The target is the nitrogenase-stabilizing/protective protein NifW from Hydrogenobacter, or possibly one domain of it: MGILEELQRLKDAEDFFDYFGIDYDERVVKPYRLHILKKFSLYVKEIFESQKELDDEKLRIMLKEGLKKAYETFLTSNPIKERVFKVHKDTMPLRDDGKKV

The starting design is a 94-residue minibinder: MSLEEILEELLEALENGDADRFVSILEEIFEKDKNSDAAFYFIDEALYSNEEFEDEKLISFLDGMFFNAFLSGLDDEEVLSEFLEFIREHLRRR

Predicted structure:
């Protein structure tokens, strides 16, 4: 059974991390679950389109790195939240003593 | 409208089983700036991060659906449409 078929049978986002043995923080995965899955699926598509003749072990390594990259996108900087705030601005400047410009 | 206000409206729609309202809010988020990331952010917050949403069958199905839809070449709008069709029917049955 090929690695792509195995990936397509997984149910939860956490199963993908468990499949590759990647450590993850649930506090990152839960709020970015769909974005992580989207980014990973695009990596998978690119890898299989460009690497049609690789053996399963090399494919597994590339796919594992793809999932790690997708996950790491959301660890520190939140470009999604920044884009959401840009559209639905909630500007609340906090000042200690009311100094304003 | 703040992120918290949008999320509260989504959570209220889920609690009331108001599928049309839930879908309508997400459609508006996407349409306003064509920003699928914002729509998916709110789906994650309202469903996956919501401990009071106890539909485990829905949750288990959705991750596989999203992964396979993106993998098959659907764009963000097509994937969102599949989700919204599915969730509307699912919430209506509840």
């Amino acid at each position: 059974m090929g690695i792509l078929e195995e990936l397509q049978r997984l149910k939860d986002a956490e199963d993908f991390f468990d499949y590759f043995g990647i450590d993850y923080d649930e506090r990152v995965v839960k709020p970015y679950r769909l974005h992580i899955l989207k980014k990973f699926s695009l990596y998978v598509k690119e890898i299989f389109e460009s690497q049609k003749e690789l053996d399963d072990e090399k494919l597994r390594i590339m796919l594992k790195e793809g999932l790690k990259k997708a996950y790491e996108t959301f660890l520190t900087s939140n470009p999604i939240k920044e884009r959401v705030f840009k559209v639905h601005k909630d500007t609340m400047p906090l000042r200690d003593d009311g100094k304003k410009v | 409208m703040s992120l918290e206000e949008i999320l509260e409206e989504l959570l209220e729609a889920l609690e009331n089983g108001d599928a049309d309202r839930f879908v309508s809010i997400l459609e508006e988020i996407f349409e306003k700036d064509k920003n699928s990331d914002a729509a998916f952010y709110f789906i994650d917050e309202a469903l996956y991060s919501n401990e009071e949403f106890e539909d485990e069958k829905l949750i288990s199905f959705l991750d596989g659906m999203f992964f396979n839809a993106f993998l098959s070449g659907l764009d963000d709008e097509e994937v969102l449409s599949e989700f919204l069709e599915f969730i509307r029917e699912h919430l209506r049955r509840r």

The site is mostly helical. The binder's helix 3 lies along target Pro31, Leu34 and His35, while its helix 4 covers a patch including target Leu7, Phe16 and Val44. Charged target residues such as Asp12, Arg33, Lys38 and Arg83 border these surfaces. All structures and binding outcomes here are computational predictions from a model, not measurements. Residues belong to the binder unless marked as the target's.

Trial 1 puts glutamine in place of Asn35, a loop residue grazing target Arg83, and serine in place of Phe40, which rests on target Leu34. The variant scores far below the starting design, and the model cannot place it reliably. Serine is probably too small and polar to cover a leucine, though either substitution could be responsible.

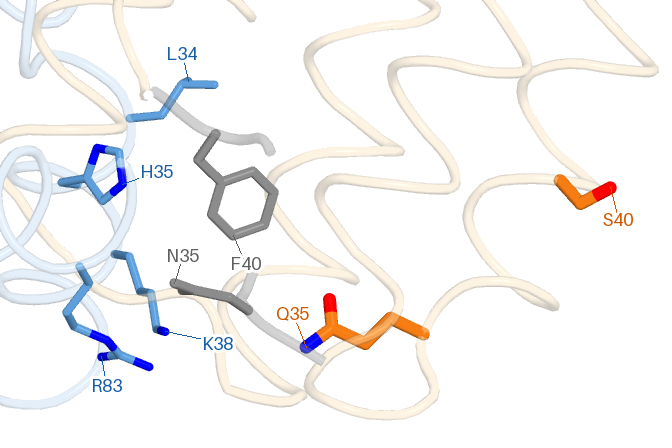
Serine in place of Phe40 and glutamine in place of Asn35 near target Leu34, His35, Lys38 and Arg83, with old side chains gray, new ones orange and target residues blue. Only one of the repeated predictions is pictured each time, with dashes for its possible hydrogen bonds; a bond that most other predictions lack is treated as absent in the text.

Trial 2 tries tyrosine in place of Phe40, over target Leu34, and glutamate in place of Phe67, which nestles among target Leu7, Phe16, Phe40, Ser41 and Val44. By the model, this design is far less likely to bind. No trustworthy pose emerges. Burying a charge in a largely hydrophobic pocket is costly, making Glu67 the stronger suspect.

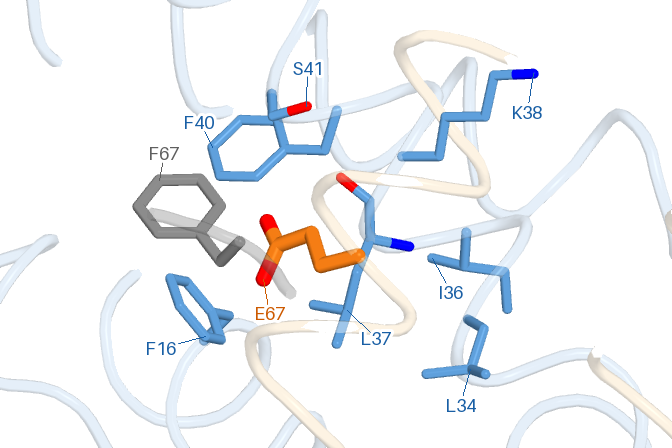
Glutamate in place of Phe67, with target Phe16, Leu37, Phe40 and Ser41.

Trial 3 has leucine in place of Ala38, which brushes target Val84, and arginine in place of Ile43, which lies against target Leu34. It scores far below the running best, with no dependable placement. Arginine may be a poor cover for the leucine, or the larger residue at 38 may crowd its neighbors.

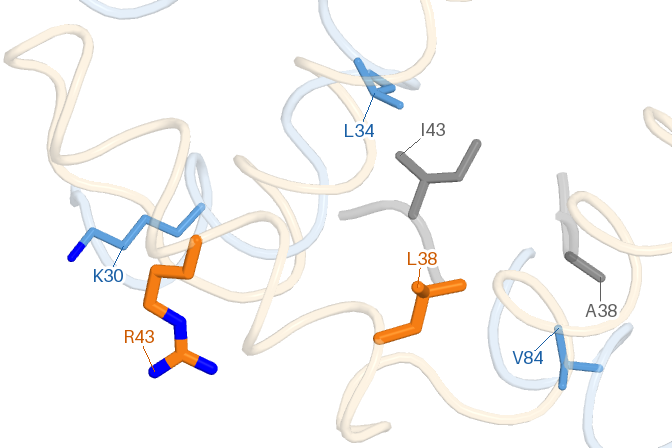
Arginine in place of Ile43 and leucine in place of Ala38, with target Lys30, Leu34 and Val84.

Trial 4 brings isoleucine in place of Tyr41 and arginine in place of Gly73, residues that only skim target His35 and Lys45, respectively. The model finds binding far less likely and settles on no pose. Such light contacts do not explain the drop, although the loop might need glycine's flexibility.

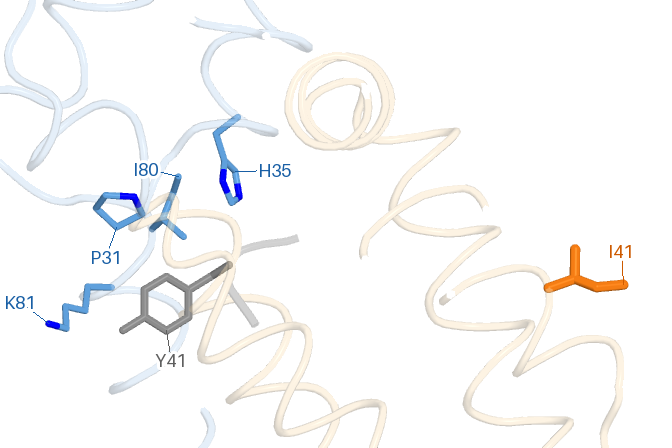
Isoleucine in place of Tyr41, with target Pro31, His35, Ile80 and Lys81.

In trial 5, aspartate goes in place of Ala38, near target Val84, and glutamate in place of Asp63. Asp63 forms a salt bridge with target Arg33, hydrogen-bonds to the backbone of target Ala13 and touches target Leu37, all close to the target's acidic Asp12 and Glu14. The pair scores far below the running best and cannot be positioned with confidence. Glutamate keeps the charge but may be too long for this niche. Alternatively, position 38 may need to stay small.

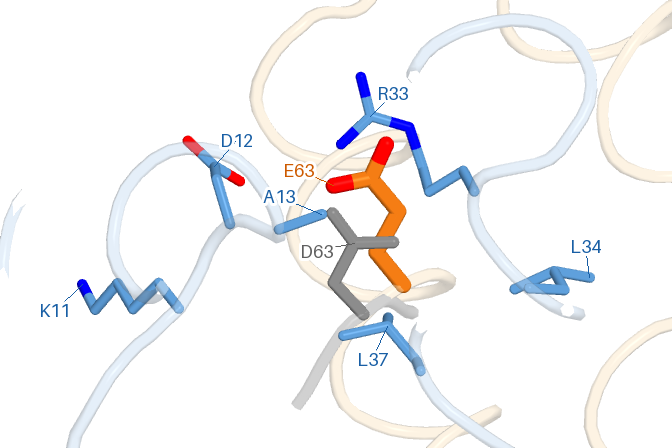
Glutamate in place of Asp63, with target Asp12, Ala13, Arg33 and Leu37.

Trial 6 uses tyrosine in place of Glu45, at the edge of target Pro31, and glutamate in place of Tyr48, which leans on target Arg33 and Leu34. Binding becomes far less likely, by the model, and the pose is unresolved. Losing the broad ring at 48 is a plausible cause.

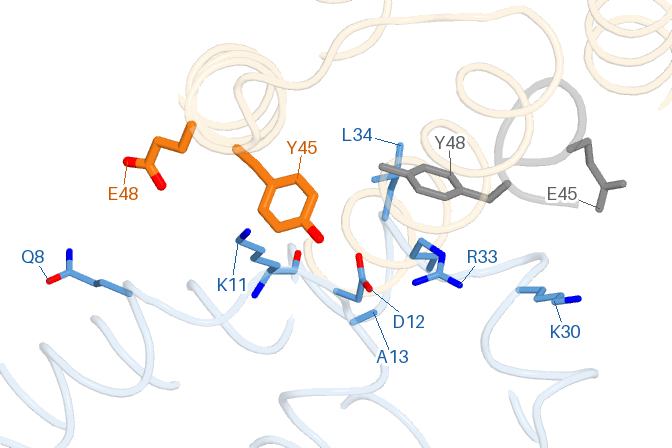
Glutamate in place of Tyr48 and tyrosine in place of Glu45, with target Lys30, Arg33 and Leu34.

Trial 7 sets valine in place of Ile6, which has no lasting target contact, and tyrosine in place of Leu71, which fits against target Gln8, Val44 and Lys45. This variant scores far below the running best and has no reliable pose. Tyrosine may be too bulky for the space leucine fills, though Val6 could also loosen the binder's fold.

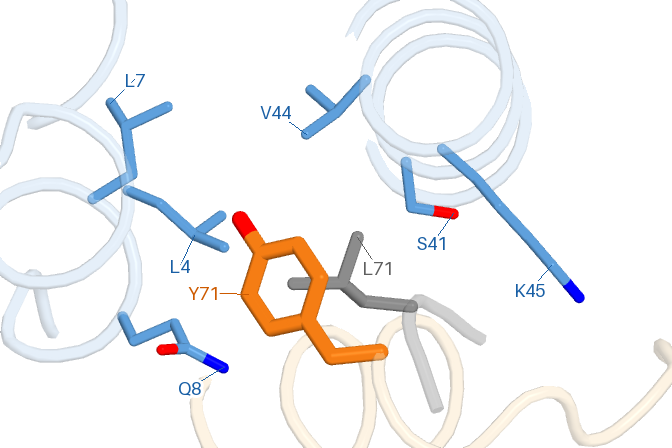
Tyrosine in place of Leu71, with target Gln8, Val44 and Lys45.

Trial 8 introduces valine in place of Lys32 and tyrosine in place of Phe42, neither of which steadily touches the target. It scores about level with the running best, so the starting design stays. Val32 reaches target Thr91, Tyr42 meets target Val84, and Ile6 picks up target Met92. These peripheral contacts seem to add little.

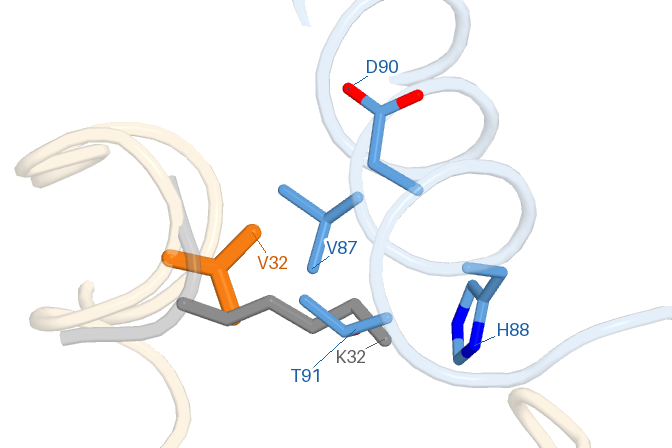
Valine in place of Lys32, with target Val87, His88, Asp90 and Thr91.

Trial 9 puts proline in place of Leu3, which sits on target Phe85, and histidine in place of Ser49, which grazes target Lys30 and Pro31. The model rates it about as likely to bind as the running best, and it is not kept. Pro3 still meets target Phe85, while His49 makes no steady contact. Tyr41 gains target Lys81 and Val84, Tyr48 trades target Arg33 for Lys30, and Phe40 leaves target Leu34, so gains and losses may cancel.

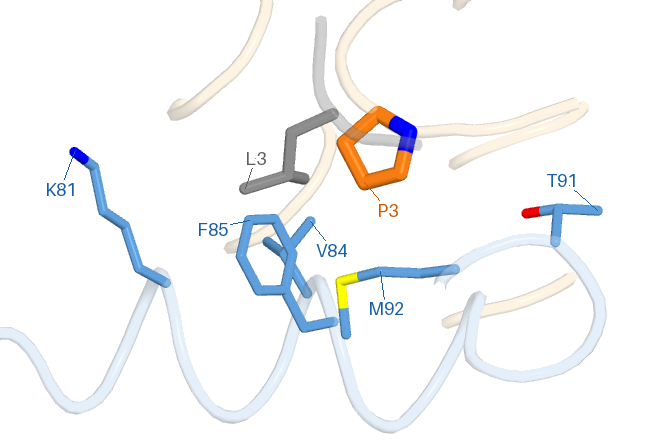
Proline in place of Leu3, with target Lys81, Val84 and Phe85.

Trial 10 has glutamate in place of Asp44 and isoleucine in place of Leu62. Asp44 touches target Pro31 and Leu34 and hydrogen-bonds to the latter's backbone, while Leu62 has no steady contact. The design scores above the running best and replaces it, carrying both substitutions forward. Glu44 keeps the old contacts, adds target Tyr32, and hydrogen-bonds to both the backbone and side chain of target His35. Ile62 just brushes target Leu34, which Phe40 no longer covers. Glutamate's extra reach is the likelier explanation, though it is not tested alone.

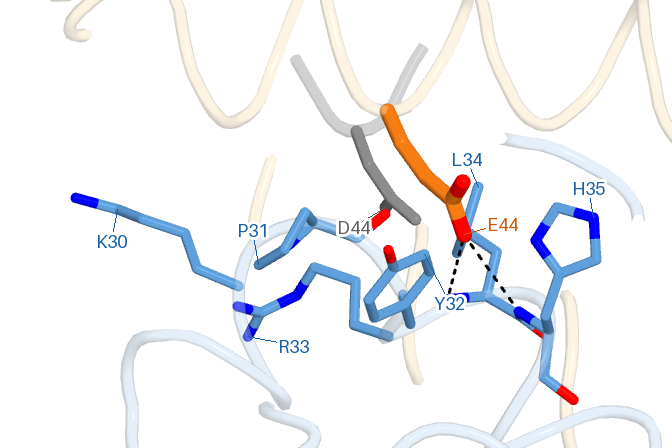
Glutamate in place of Asp44, with target Pro31, Tyr32, Leu34 and His35.

Trial 11 tries methionine in place of Phe40, now resting on target His35, and phenylalanine in place of Leu47, which has no steady contact. By the model, the result is more likely to bind, and it becomes the running best with both substitutions. Met40 spans target Leu34 and His35, and Asp37 regains a salt bridge with target Lys38, although Ser60 loses a hydrogen bond to target Asp12. A flexible hydrophobic chain may fit here better than a rigid ring. Any help from Phe47, which makes no steady contact either, is presumably indirect.

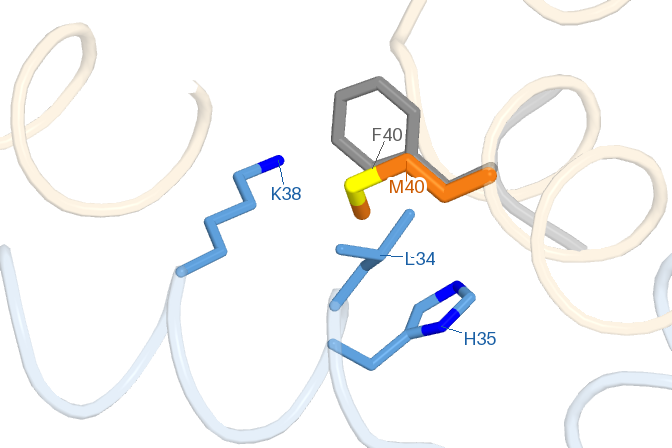
Methionine in place of Phe40, with target Leu34, His35 and Lys38.

Trial 12 returns phenylalanine in place of Met40, which covers target Leu34 and His35, and puts glutamate in place of Tyr48, which lies on target Arg33. The score falls far below the running best. Phe40 only skims those residues, and Asp37 loses its packing against target His35 and its bridge to target Lys38. Glu48 touches target Lys30 and forms a salt bridge with target Arg33, yet this does not rescue the design. Together with trial 6, that suggests charge pairing cannot replace the ring at 48.

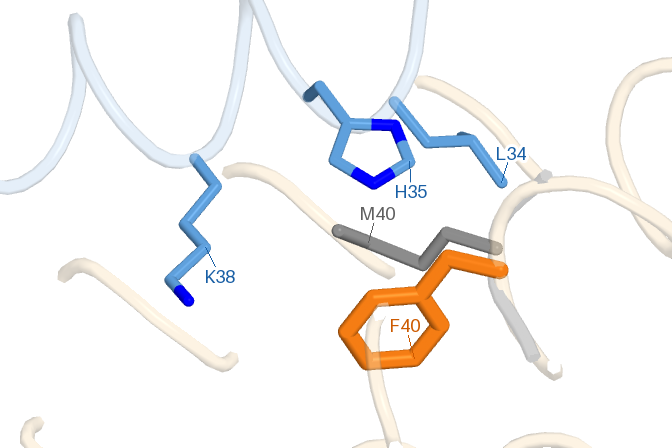
Phenylalanine in place of Met40, with target Leu34, His35 and Lys38.

Trial 13 brings threonine in place of Ile29, which has no steady contact, and valine in place of Asp33, which brushes target Val87. It scores below the running best. Neither new residue holds onto the target. Tyr41 gains target Tyr32 and His35, and Phe42 gains target Phe85, while Asp63 loses its packing on target Ala13. The contacts offer no clear explanation, but both new side chains branch near the backbone and may weaken helix 2.

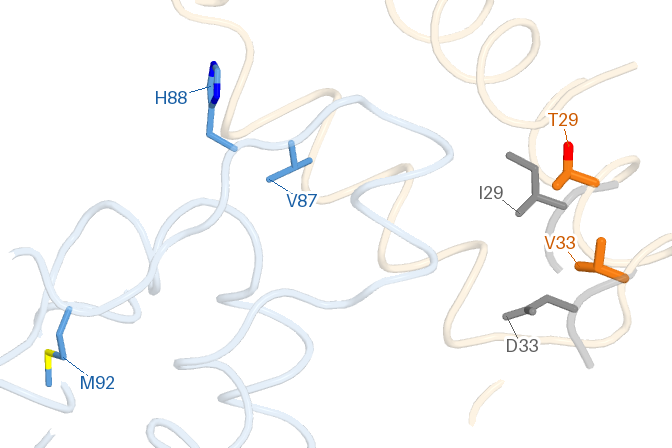
Threonine in place of Ile29 and valine in place of Asp33, with target Val87, His88 and Met92.

Trial 14 uses asparagine in place of Asp37, which contacts target His35 and forms salt bridges with target Lys38 and Arg83, and glycine in place of Leu71, against target Gln8, Val44 and Lys45. The model judges it far less likely to bind and gives no credible pose. Asparagine lacks the charge for those bridges, and glycine removes a hydrophobic side chain while destabilizing a helix. Either could account for the loss.

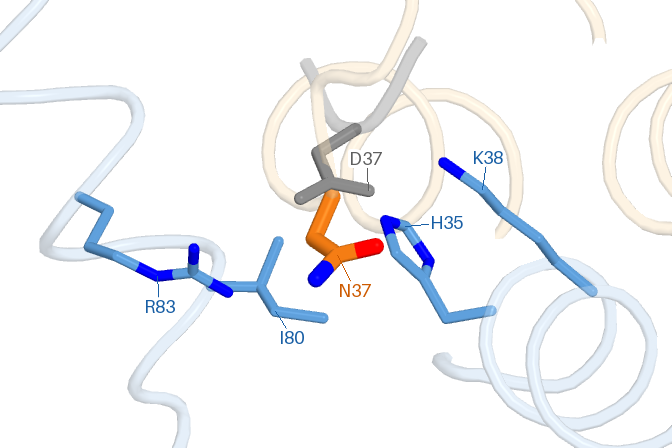
Asparagine in place of Asp37, with target His35, Lys38, Ile80 and Arg83.

Trial 15 sets isoleucine in place of Leu3, now on target Val84, and proline in place of Tyr48, on target Arg33. This pair scores far below the running best. The pose shifts, neither new residue keeps a steady contact, and Asp37 loses its packing on target His35 and its bridge to target Lys38. Proline probably distorts helix 3 as well as removing the aromatic ring.

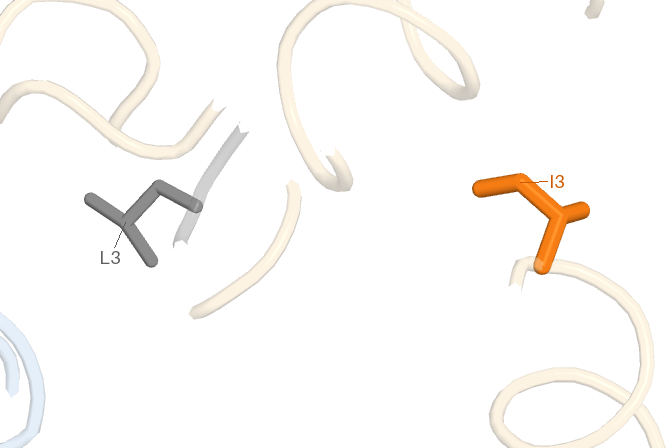
Isoleucine in place of Leu3, with no target residue near enough to draw.

Trial 16 puts glutamate in place of Tyr41, which lies across target Ile80, Lys81 and Val84, and tyrosine in place of Phe42, which has no steady contact. The score is essentially unchanged, and the running best stands. Glu41 touches target His35 and Ile80 and pairs with target Arg83, while Tyr42 also meets target Ile80. The new salt bridge may roughly offset the lost ring.

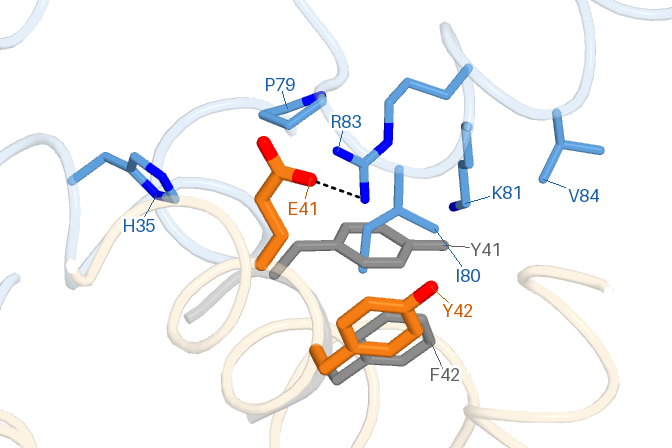
Glutamate in place of Tyr41 and tyrosine in place of Phe42, with target His35, Ile80, Arg83 and Val84.

Trial 17 has asparagine in place of Ile29, still without steady contact, and glutamine in place of Asp63, the partner of target Ala13 and Arg33. By the model, it is far less likely to bind, and its position is uncertain. Glutamine gives up the salt bridge, while a polar residue at 29 may disturb the fold, as is also possible in trial 13.

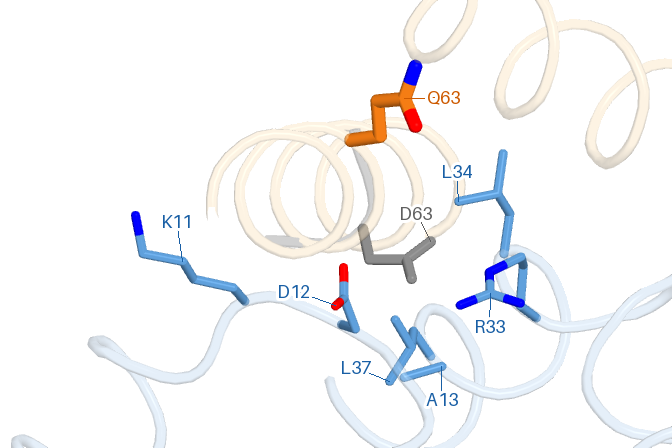
Glutamine in place of Asp63, with target Asp12, Ala13, Arg33 and Leu37.

Trial 18 tries proline in place of Leu3, on target Val84, and lysine in place of Leu11, which has no steady contact. It scores above the running best, and both substitutions are kept. Pro3 nestles against target Val84, Phe85 and His88, while Lys11 makes no steady contact. Asp33 gains a salt bridge with target Arg83, and Tyr48 gains packing and a backbone hydrogen bond with target Lys30. Proline is well tolerated at the start of a helix and may fit snugly here. It brings no gain alongside His49 in trial 9, however, so the benefit may depend on Lys11 or on the rest of the design.

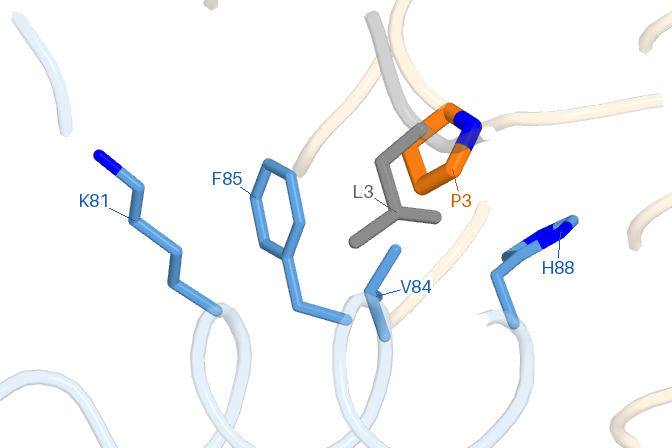
Proline in place of Leu3, with target Lys81, Val84, Phe85 and His88.

Trial 19 introduces histidine in place of Ser49, now without steady contact, and glutamine in place of Asp63, still bonded to target Ala13 and Arg33. The variant scores far below the running best. His49 has no steady partner. Gln63 keeps the hydrogen bond to target Ala13 and adds one to target Asp12, but the salt bridge is gone. Despite new contacts from Met1, Lys32 and Ser60, Glu44 loses its bond to the backbone of target His35, Tyr48 its bond to target Lys30, and Phe67 its contact with target Val44. Since His49 is tolerated in trial 9, Gln63 is the likelier cause.

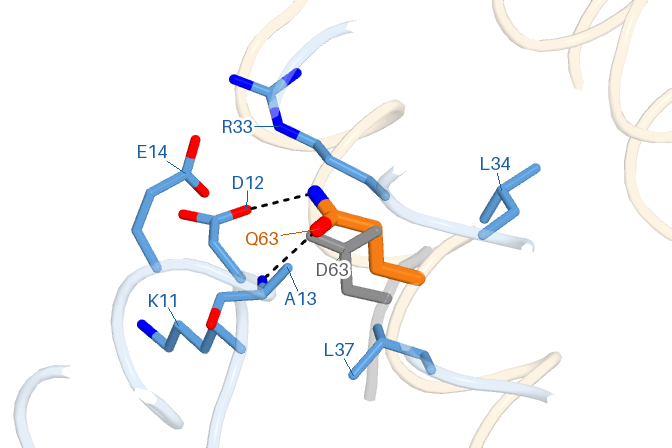
Glutamine in place of Asp63, with target Asp12, Ala13, Glu14 and Arg33.

The best design overall comes from trial 18: MSPEEILEELKEALENGDADRFVSILEEIFEKDKNSDAAMYFIEEAFYSNEEFEDEKLISFIDGMFFNAFLSGLDDEEVLSEFLEFIREHLRRR

It carries Pro3, Lys11, Met40, Glu44, Phe47 and Ile62, scores far above the starting design, and has a confidently predicted interface.

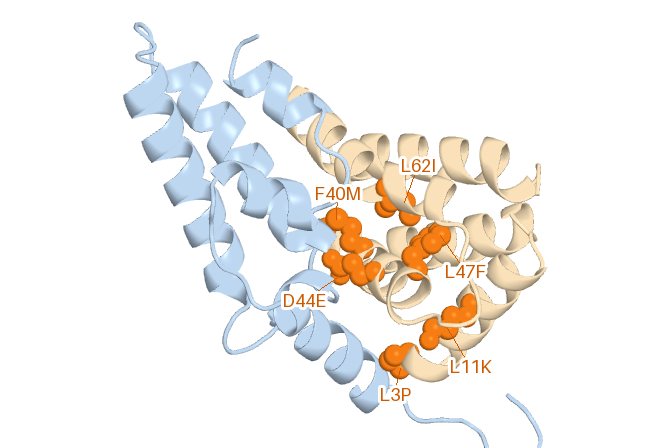
The final complex, with the target pale blue, the binder pale orange and the side chains that differ from the start as orange spheres.

Because the substitutions come in pairs, lessons about single positions remain inferences. On helix 3, the predictions favor hydrophobic cover for target Leu34 from Met40 and Ile43, a glutamate at 44 that reaches the target backbone from Arg33 to His35, and an aromatic ring at 48 against target Lys30 and Arg33. They also favor acidic Asp37 facing target Lys38. On helix 4, they favor a short, charged aspartate at 63 between target Ala13 and Arg33, phenylalanine in the hydrophobic pocket at 67, and a medium-sized aliphatic residue such as leucine at 71. Proline at 3 appears to suit the target's Val84, Phe85 and His88 patch once the other substitutions are present.

The predictions argue against small polar or charged residues over target Leu34, charge at 67, lengthening or neutralizing Asp63, glutamate or proline at 48, and tyrosine or glycine at 71. Changes to Ile29 and Ala38 also warrant caution, although these residues have little or no contact with the target. Extra contacts at the rim appear to count for less than preserving the fit of helices 3 and 4.